# Reading an antibody interface on MTBMA_c00490

The starting design is an antibody Fv whose loops sit on a partly hydrophobic, partly basic face of MTBMA_c00490, an uncharacterized protein from Methanothermobacter marburgensis. Every structure and outcome here is computed, with no binding measurements involved.

Target sequence: MEVFDMKSFLGDEVIVRQSSGYSCGPAALATVLRNLGVHCSEAELAELAGTDESGTTMYGLILAATSKGVSARGVRMEISDLRRNHIAFVRYGDTAHYTVVLSVDDRNITLADPAMGRIRIRRDIFSKIFTGNVLVVEREED

Starting design: VH: QITLKESGPTLVKPTQTLTLTCTFSGFSRFPWLAADSWIRQPPGKALEWLALIDSDNEIENNPSLKSRLTVTKDTSKNQVVLTMTNMDPVDTATYYCARSIYSGHFDYWGQGTLVTVSS VL: DIQMTQSPSSLSTSVGDRVTITCRASQGIEDELAWYQQKPGKAPKLLIYEASRLQSGVASRFSGSGSGTDFTFTISSLQPEDVATYFCQQYYDTPYTFGQGTKLEIK

In silico complex, binder last:
Amino acid sequence: MEVFDMKSFLGDEVIVRQSSGYSCGPAALATVLRNLGVHCSEAELAELAGTDESGTTMYGLILAATSKGVSARGVRMEISDLRRNHIAFVRYGDTAHYTVVLSVDDRNITLADPAMGRIRIRRDIFSKIFTGNVLVVEREED
Amino acid sequence: QITLKESGPTLVKPTQTLTLTCTFSGFSRFPWLAADSWIRQPPGKALEWLALIDSDNEIENNPSLKSRLTVTKDTSKNQVVLTMTNMDPVDTATYYCARSIYSGHFDYWGQGTLVTVSS
Amino acid sequence: DIQMTQSPSSLSTSVGDRVTITCRASQGIEDELAWYQQKPGKAPKLLIYEASRLQSGVASRFSGSGSGTDFTFTISSLQPEDVATYFCQQYYDTPYTFGQGTKLEIK
Repeated sequence: MEVFDMKSFLGDEVIVRQSSGYSCGPAALATVLRNLGVHCSEAELAELAGTDESGTTMYGLILAATSKGVSARGVRMEISDLRRNHIAFVRYGDTAHYTVVLSVDDRNITLADPAMGRIRIRRDIFSKIFTGNVLVVEREED
Repeated sequence: QITLKESGPTLVKPTQTLTLTCTFSGFSRFPWLAADSWIRQPPGKALEWLALIDSDNEIENNPSLKSRLTVTKDTSKNQVVLTMTNMDPVDTATYYCARSIYSGHFDYWGQGTLVTVSS
Repeated sequence: DIQMTQSPSSLSTSVGDRVTITCRASQGIEDELAWYQQKPGKAPKLLIYEASRLQSGVASRFSGSGSGTDFTFTISSLQPEDVATYFCQQYYDTPYTFGQGTKLEIK
């Protein structure tokens, strides 16, 4: 009789997927807040963050996060500093995108991506699009 | 939903240079993560990876063939071009272009084109 | 270069049977291994990546397992449309390399 691991059957992460081409920021924040035990919808976070057809600013995401009772700050990081639940800001051409870090190892970075879902990408590929800007969201101690 | 199509000669004489073009059409969701490869398959044999070019025009070649291979990309035409010098009958194969998105596995393939090298 | 050795080279079995194909890498490749199906006259189709992850749109009767050097591909219940050649590919390091393939037929 095998003991079934409920964590592996439920998947490692619940990924909030973006509902539009410009809602990746609120979706990424919803994913991270969920992991911190704060449940709110992408739509609510988009409203709080001031999301529009041009996207979402990191400042808007900080305001949305603090409205939900968590601390948030923008930080510059190297890839080696990235940890689970960091929201990385990436850019490719004229397109900007937010994506959630699940893990980093010597070869790869695993992402909970609002557009692609769970992906594992080589670090050298990620380094070409990573801006160094990270939104760090943390639950404050009571 | 992207489509890849190989084009070029189907018959090449020994010592000649082969030029193959891969044309991409349709919608590509993640072009910044894409790498495009040339891969060949001799009749009845294993696939052999030849080269890739990524979204930043960085190239990797199979070391066993690197002196014979040139890969270029023309993003304005949605084309990737393979040039292979000094063709030999052992180079007879079906040549594929293929796209990988965020890793080294190939999500999209062209139909392939058979290139025969004989006098 | 990392060599991929696949077995068996051919297999003939019946509809409904369980099919098992193995692939061995000449050095550790972690889980950076893919499985492809190739039908006659067609390009390969990706079935499995990261050794065990099913590609979107691929039937659940296909599965993969393993890590390091030893990998297994399984069809839980063979269907008529599964007649094809199957092969593995490592993408741990360039040059990417492929197994020589397993030709699967129905008797």

Antibody residues are marked HC (heavy chain) or LC (light chain), and unmarked residues belong to the target. Numbering runs sequentially along each chain.

HC F30, HC W32, HC L33 and HC Y102 cover a hydrophobic patch that includes Y92, M116, I119, I121 and I129. HC D54, HC D56 and HC E58 form salt bridges with K128, while LC D31, LC E32 and LC E50 engage a cluster of arginines, R107, R118 and R120. Each variant is built on and compared with the reference, the best design so far.

## 1. HC F30V and HC W32V

HC F30 rests on A115 and M116, and HC W32 on Y92 and I129. What happens when both become valine?

Result: The ranking is about the same, and the reference stays. In a shifted pose, HC V30 has no stable contact and HC V32 keeps only Y92. New contacts, including a salt bridge from LC E32 to R122, may compensate.

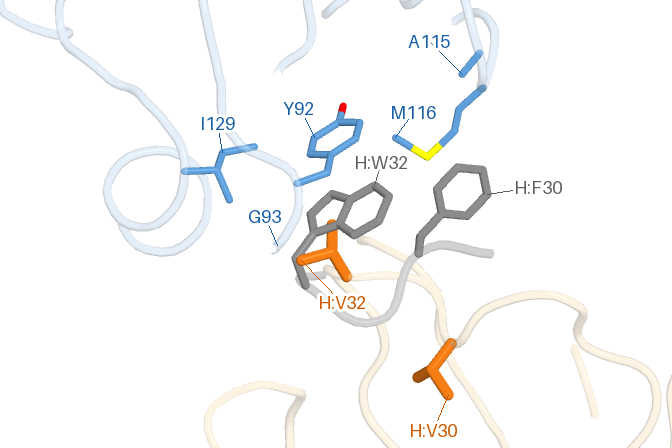
HC F30V and HC W32V near Y92, M116 and I129, with old side chains gray, new ones orange and target residues blue. Throughout, dashed lines are the polar contacts of just the one model drawn; the discussion ignores those that don't recur across predictions.

## 2. HC L33I and LC E32T

HC L33 lies against M116 and I121, while LC E32 pairs with R107 and hydrogen-bonds to N108. How do isoleucine and threonine compare?

Result: This variant ranks slightly lower. The pose moves, HC I33 finds no lasting partner, and LC T32 only grazes R120. A short, neutral threonine cannot replace the salt bridge, though lost packing may also matter.

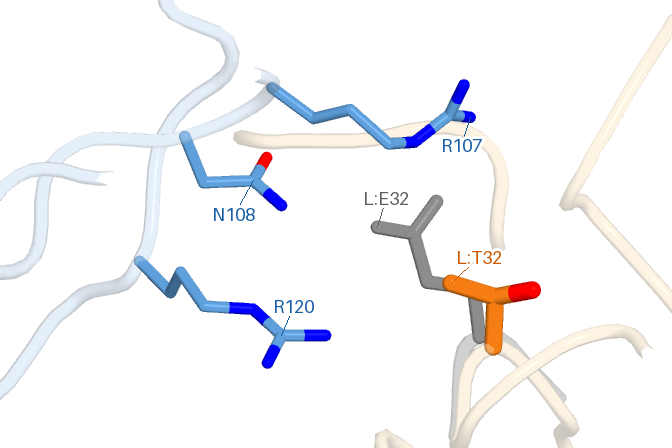
LC E32T beside R107, N108 and R120.

## 3. HC F30L and HC Y102V

HC F30 contacts A115 and M116, and HC Y102 contacts I119 and I121. What follows from trading these rings for aliphatic side chains?

Result: The ranking hardly moves. HC L30 adds Y92 and H97 to the old contacts, and HC V102 keeps both isoleucines. The extra packing may balance the loss of HC D56's salt bridge to K128.

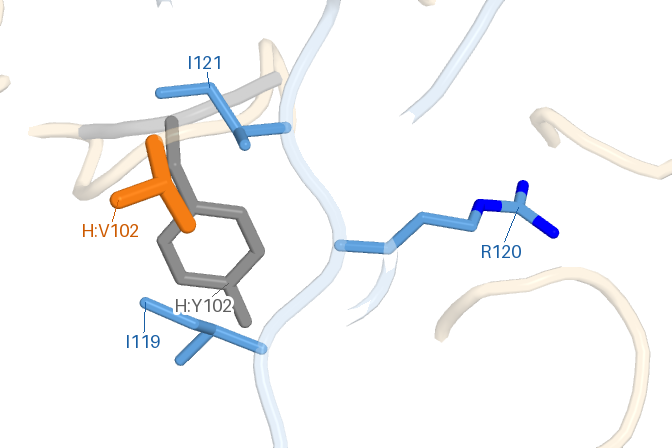
HC Y102V with I119, R120 and I121.

## 4. HC L33V and LC E30R

HC L33 sits on M116 and I121, and LC E30 just brushes R107. What does shortening the first and reversing the charge of the second do?

Result: A predicted gain makes this the new reference. LC R30 forms a salt bridge with D106 and lies against R107 despite their like charges. HC V33 only skims Y92, but the pose shifts and HC Y102 gains a backbone-to-backbone hydrogen bond with R122. Either substitution could be responsible.

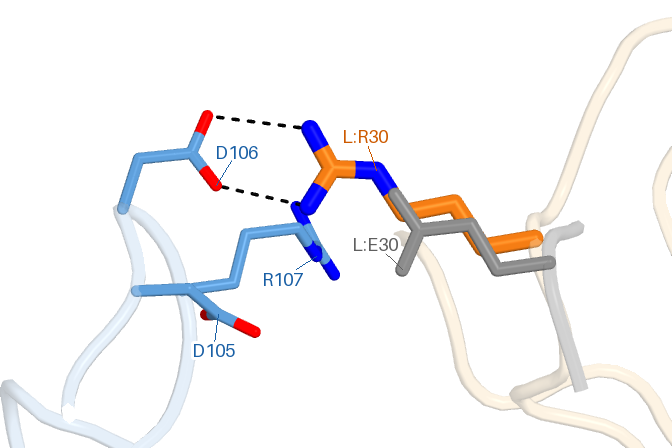
LC E30R next to D105, D106 and R107.

## 5. HC R29P, HC F30Y and HC I101M

HC R29 and HC I101 now lack stable contacts, and HC F30 only grazes M116. Does changing all three matter?

Result: The variant ranks about level with the reference. HC Y30 hydrogen-bonds to Q18 and the G21 backbone, and HC M101 reaches M116. The altered pose gives up the backbone bond to R122, which may cancel these additions.

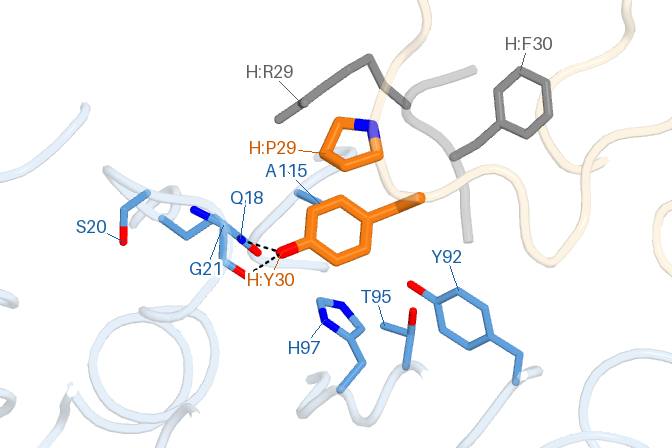
HC F30Y and HC R29P with Q18, G21, Y92 and H97.

## 6. HC F30Y and HC Y102F

HC F30 is at the edge of M116, while HC Y102 covers I119 and I121 and bonds to the R122 backbone. What if the first gains a hydroxyl and the second loses one?

Result: The pair ranks slightly higher and becomes the reference. HC Y30 settles on Y92 and M116, and HC F102 adds M116 while keeping the old contacts. Phenylalanine plausibly suits this nonpolar surface, though neither substitution is tested alone.

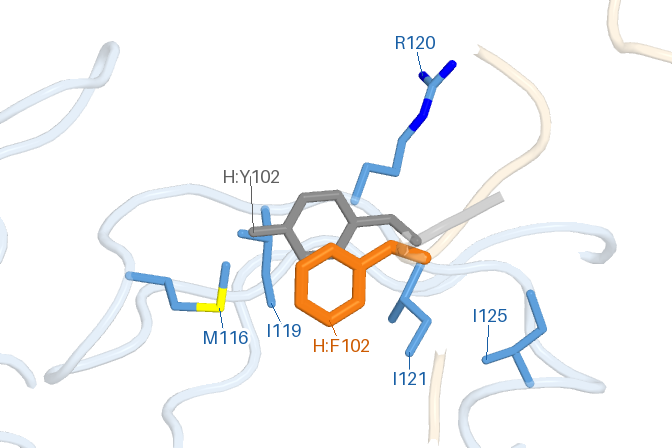
HC Y102F among M116, I119 and I121.

## 7. HC D56Q and LC E50W

HC D56 forms a salt bridge with K128, as LC E50 does with R118 and R120. How do neutral replacements fare?

Result: They bring a predicted loss. HC Q56 hydrogen-bonds to K128, and LC W50 lies against N108 and R120. Both still touch the target, so the likely cost is the missing charge pairing.

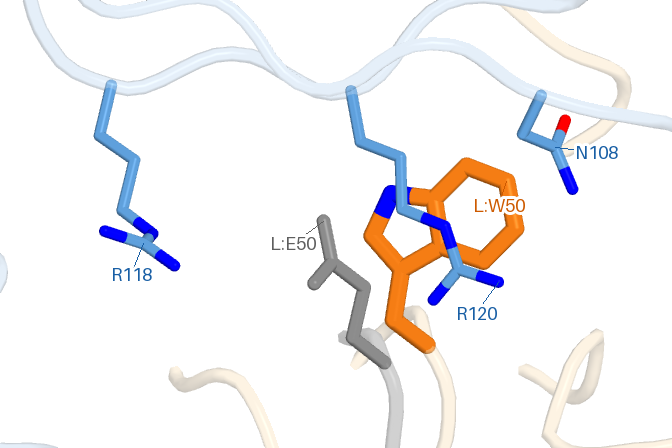
LC E50W with N108, R118 and R120.

## 8. HC W32K, HC A35I and HC H105Y

HC W32 rests on Y92 and G93, whereas HC A35 and HC H105 have no regular partners. What comes of one lysine and two larger side chains?

Result: There is no clear change, so the reference stands. HC K32 keeps both contacts and hydrogen-bonds to the K128 backbone, HC I35 reaches I125, and HC Y105 stays unengaged. HC V33 loses I121, possibly offsetting the additions.

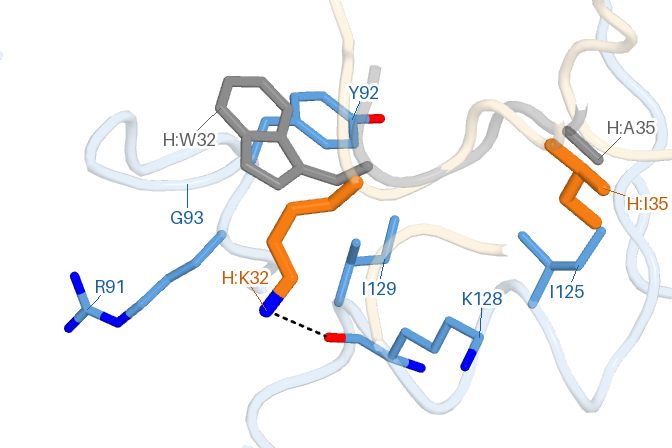
HC W32K and HC A35I near Y92, G93, I125 and K128.

## 9. HC R29P, HC Y30F and LC R30E

HC R29 skims A115 and M116, HC Y30 contacts Y92 and M116, and LC R30 pairs with D105 and D106. What if proline arrives while the other two revert?

Result: The ranking is essentially unchanged. HC P29 makes no stable contact, HC F30 keeps only M116, and LC E30 sits near the like-charged D106. This tolerance hints that HC L33V and HC Y102F mattered more than their partners in variants 4 and 6, although a new salt bridge from LC R53 to D5 could be compensating.

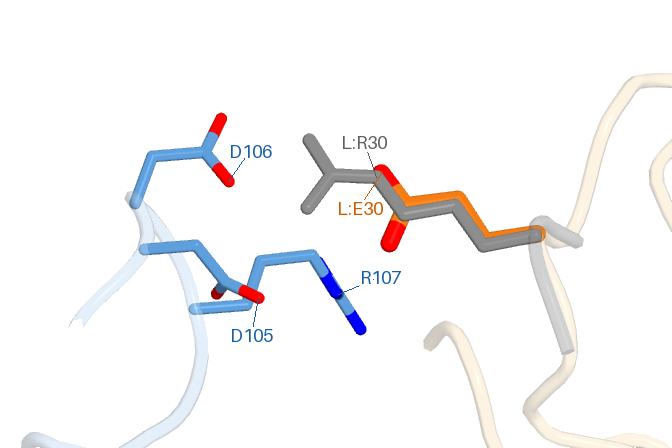
LC R30E beside D105, D106 and R107.

## 10. HC R29P and HC A35I

HC R29 makes only glancing contact with A115 and M116, and HC A35 has no steady partner. How do proline and isoleucine do together?

Result: Neither a gain nor a loss is predicted. HC P29 remains peripheral, HC I35 meets I125, and HC Y30 gains hydrogen bonds to Y92, H97 and D113. Such bonds replace bonds to water, which may limit their value, and HC V33 again loses I121.

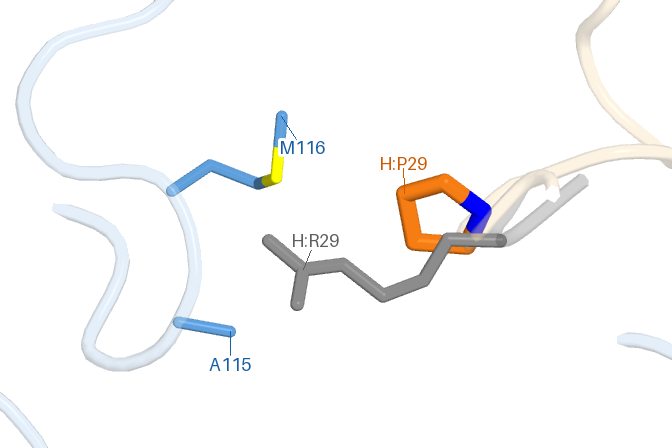
HC R29P with A115 and M116.

## 11. HC R29P and HC H105Y

HC R29 borders A115 and M116, and HC H105 holds no target residue. What happens when the same proline comes with tyrosine instead?

Result: This combination ranks lower. HC P29 contacts M116 and HC Y105 finds no partner, while neighboring HC residues lose packing on Y92, G93 and I121. Comparison with variant 10 suggests a cost from HC H105Y or a benefit from HC A35I, and the two might cancel in variant 8.

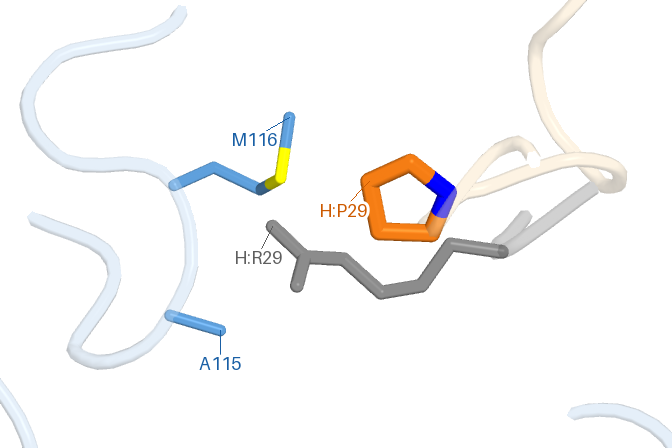
HC R29P alongside A115 and M116.

## 12. HC W32K and HC I59T

HC W32 lies on Y92 and G93, and HC I59 has no stable target contact. What is the effect of making both polar?

Result: The variant roughly ties with the reference. HC K32 touches I129 and hydrogen-bonds to the K128 backbone, while HC T59 remains unengaged. Lysine's long carbon chain and polar tip seem an adequate substitute for the ring.

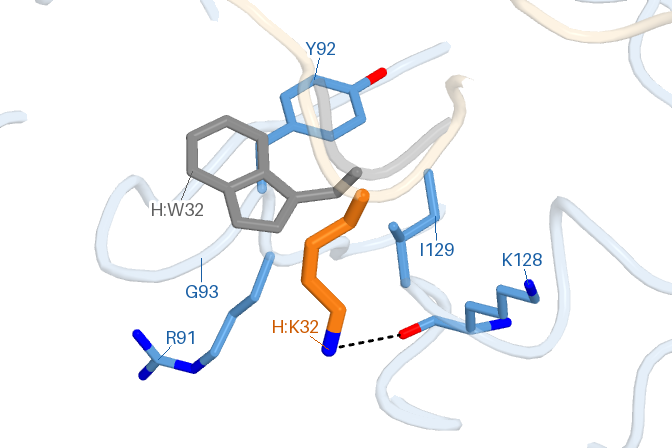
HC W32K among Y92, G93, K128 and I129.

## 13. HC S103Y and LC E32Q

HC S103 brushes R122 and I125, while LC E32 bridges R107 and R122 and hydrogen-bonds to N108. How does the interface respond to a ring and a neutral amide?

Result: The predicted loss is large. In a shifted pose, HC Y103 contacts R122 and I125 and hydrogen-bonds to K128, but LC Q32 scarcely reaches N108 and R120. Losing two salt bridges is a likely cause, and tyrosine's bulk may contribute.

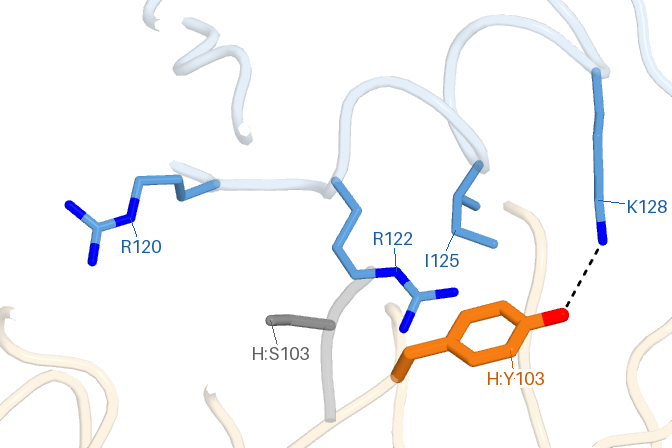
HC S103Y with R122, I125 and K128.

## 14. HC W32Y and HC D56V

HC W32 covers Y92 and G93, and HC D56 pairs with K128. Where do a smaller aromatic and a valine leave the design?

Result: It ranks lower. HC Y32 hydrogen-bonds to D113 and contacts M116, I119 and I129, while HC V56 touches K128 without a salt bridge. HC E58 picks up that pairing, so the cost may lie partly with HC V33, which loses I121 and I125.

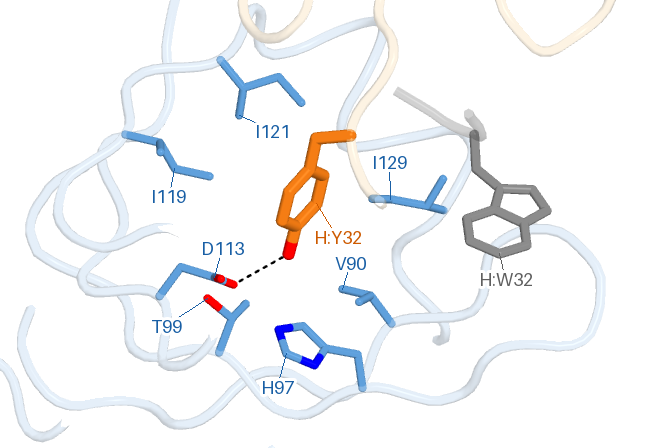
HC W32Y near D113, I119 and I129, with the old binder laid onto the new pose.

## 15. LC E32D and LC D93W

LC E32 engages R107, N108 and R122, whereas LC D93 only grazes R107. What if the first acid is shortened and the second becomes tryptophan?

Result: The variant ranks far lower. LC D32 keeps N108 but pairs with R120 in place of R107 and R122. LC W93 lies against R107, which LC R30 no longer does. Glutamate's reach may matter as well as its charge, though the tryptophan could also be disruptive.

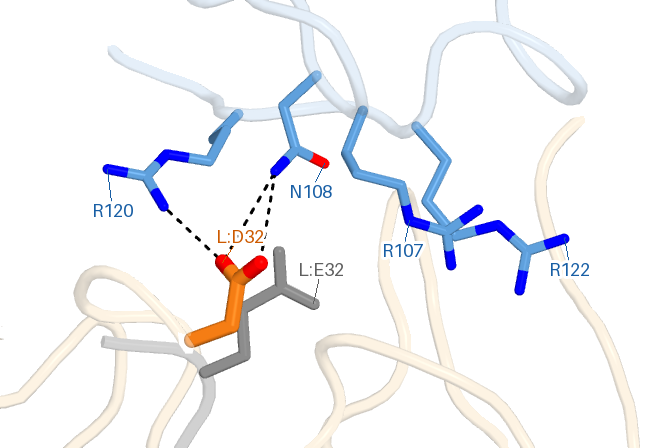
LC E32D among R107, N108, R120 and R122.

## 16. HC Y30L, HC W32D and LC Y91W

HC Y30 contacts Y92 and M116, HC W32 contacts Y92 and G93, and LC Y91 skims R107 and R122. What does replacing these three aromatics do?

Result: A slight predicted loss follows. HC L30 keeps only M116, HC D32 has no lasting contact, and LC W91 stays marginal. Thinner coverage of the hydrophobic patch is a plausible reason, as HC V33 also loses I121 and I129.

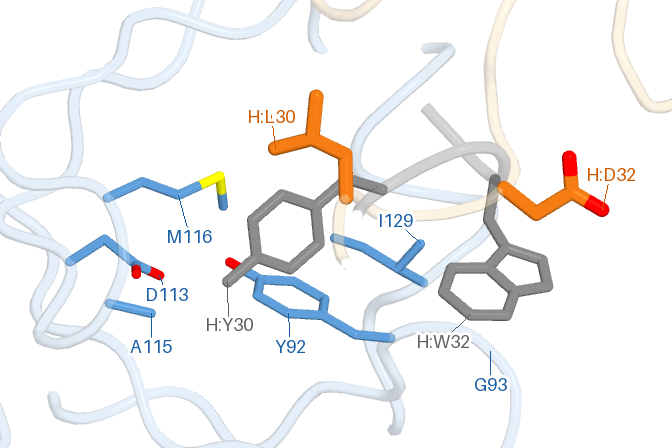
HC Y30L and HC W32D near Y92, G93 and M116.

## 17. HC V33L and HC F102Y

HC V33 touches I121, I125 and I129, while HC F102 covers M116, I119 and I121 and bonds to the R122 backbone. How do the starting residues compare here?

Result: Restoring them ranks lower. HC L33 retains only I121, and HC Y102 keeps the packing but loses the backbone bond. Valine and phenylalanine together appear to seat the loops better, though their separate shares remain unknown.

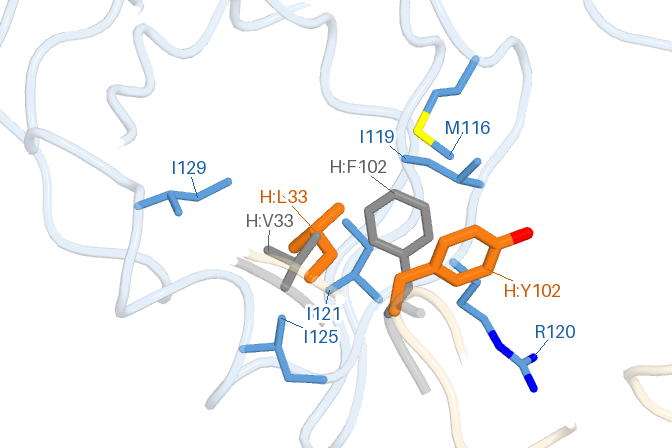
HC F102Y and HC V33L with M116, I119, I121, I125 and I129.

## 18. HC W32K, HC A35I and HC I101M

HC W32 sits on Y92 and G93, and neither HC A35 nor HC I101 has a steady partner. How do lysine and isoleucine fare alongside methionine?

Result: With a slight predicted gain, this becomes the reference. HC K32 contacts I129 and HC I35 contacts I125, while HC M101 has no stable contact. The variant differs from variant 8 only in carrying HC M101 and retaining HC H105, and the contacts do not explain its edge.

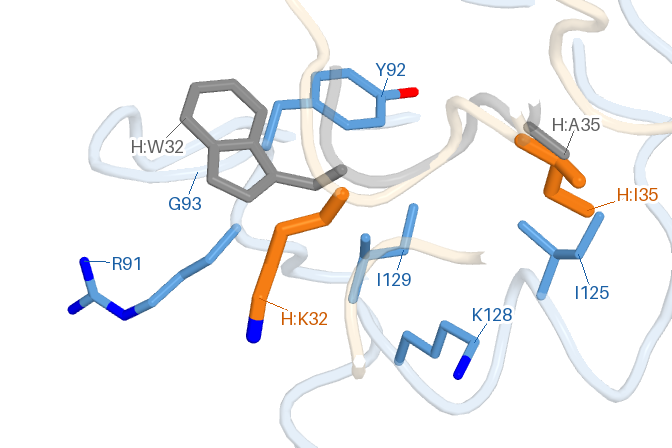
HC W32K and HC A35I with Y92, G93, I125 and I129.

## What this target wants from a binder

Variant 18 is the best design overall and ranks far higher than the start, with a confidently predicted interface. It carries HC F30Y, HC W32K, HC L33V, HC A35I, HC I101M, HC Y102F and LC E30R.

Final design: VH: QITLKESGPTLVKPTQTLTLTCTFSGFSRYPKVAIDSWIRQPPGKALEWLALIDSDNEIENNPSLKSRLTVTKDTSKNQVVLTMTNMDPVDTATYYCARSMFSGHFDYWGQGTLVTVSS VL: DIQMTQSPSSLSTSVGDRVTITCRASQGIRDELAWYQQKPGKAPKLLIYEASRLQSGVASRFSGSGSGTDFTFTISSLQPEDVATYFCQQYYDTPYTFGQGTKLEIK

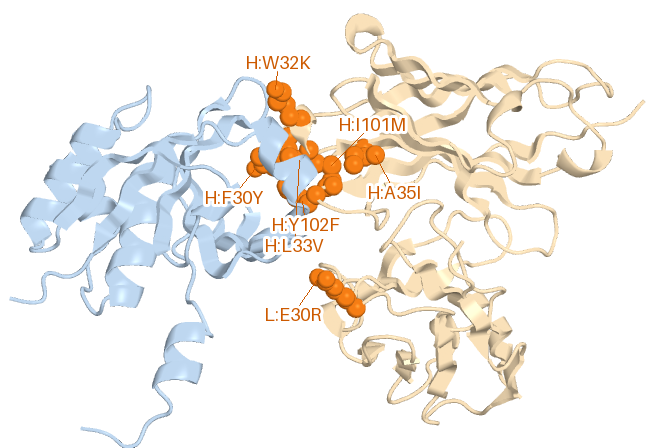
The whole final complex, with the target pale blue, the binder pale orange and side chains that differ from the start as orange spheres.

On the hydrophobic patch, the predictions favor HC F102 over M116, I119 and I121, with its backbone bonded to R122, together with a compact HC V33 against I125 and I129. HC I35 adds contact with I125, though its own benefit is unproven. HC positions 30 and 32 accept several side chains and need not be aromatic.

On the basic surface, they favor acids: LC E32 at R107 and N108, LC E50 at R118 and R120, and HC D56 at K128. HC D54 and LC D31 supply further salt bridges but are never varied. LC R30 pairs with D106 yet appears replaceable.

Because substitutions always come in groups, individual blame is uncertain. Still, the predictions argue against neutralizing HC D56 and LC E50 or restoring HC L33 and HC Y102 together. Above all, they favor keeping LC E32, since every variant that shortens or neutralizes it ranks lower, including both large predicted losses.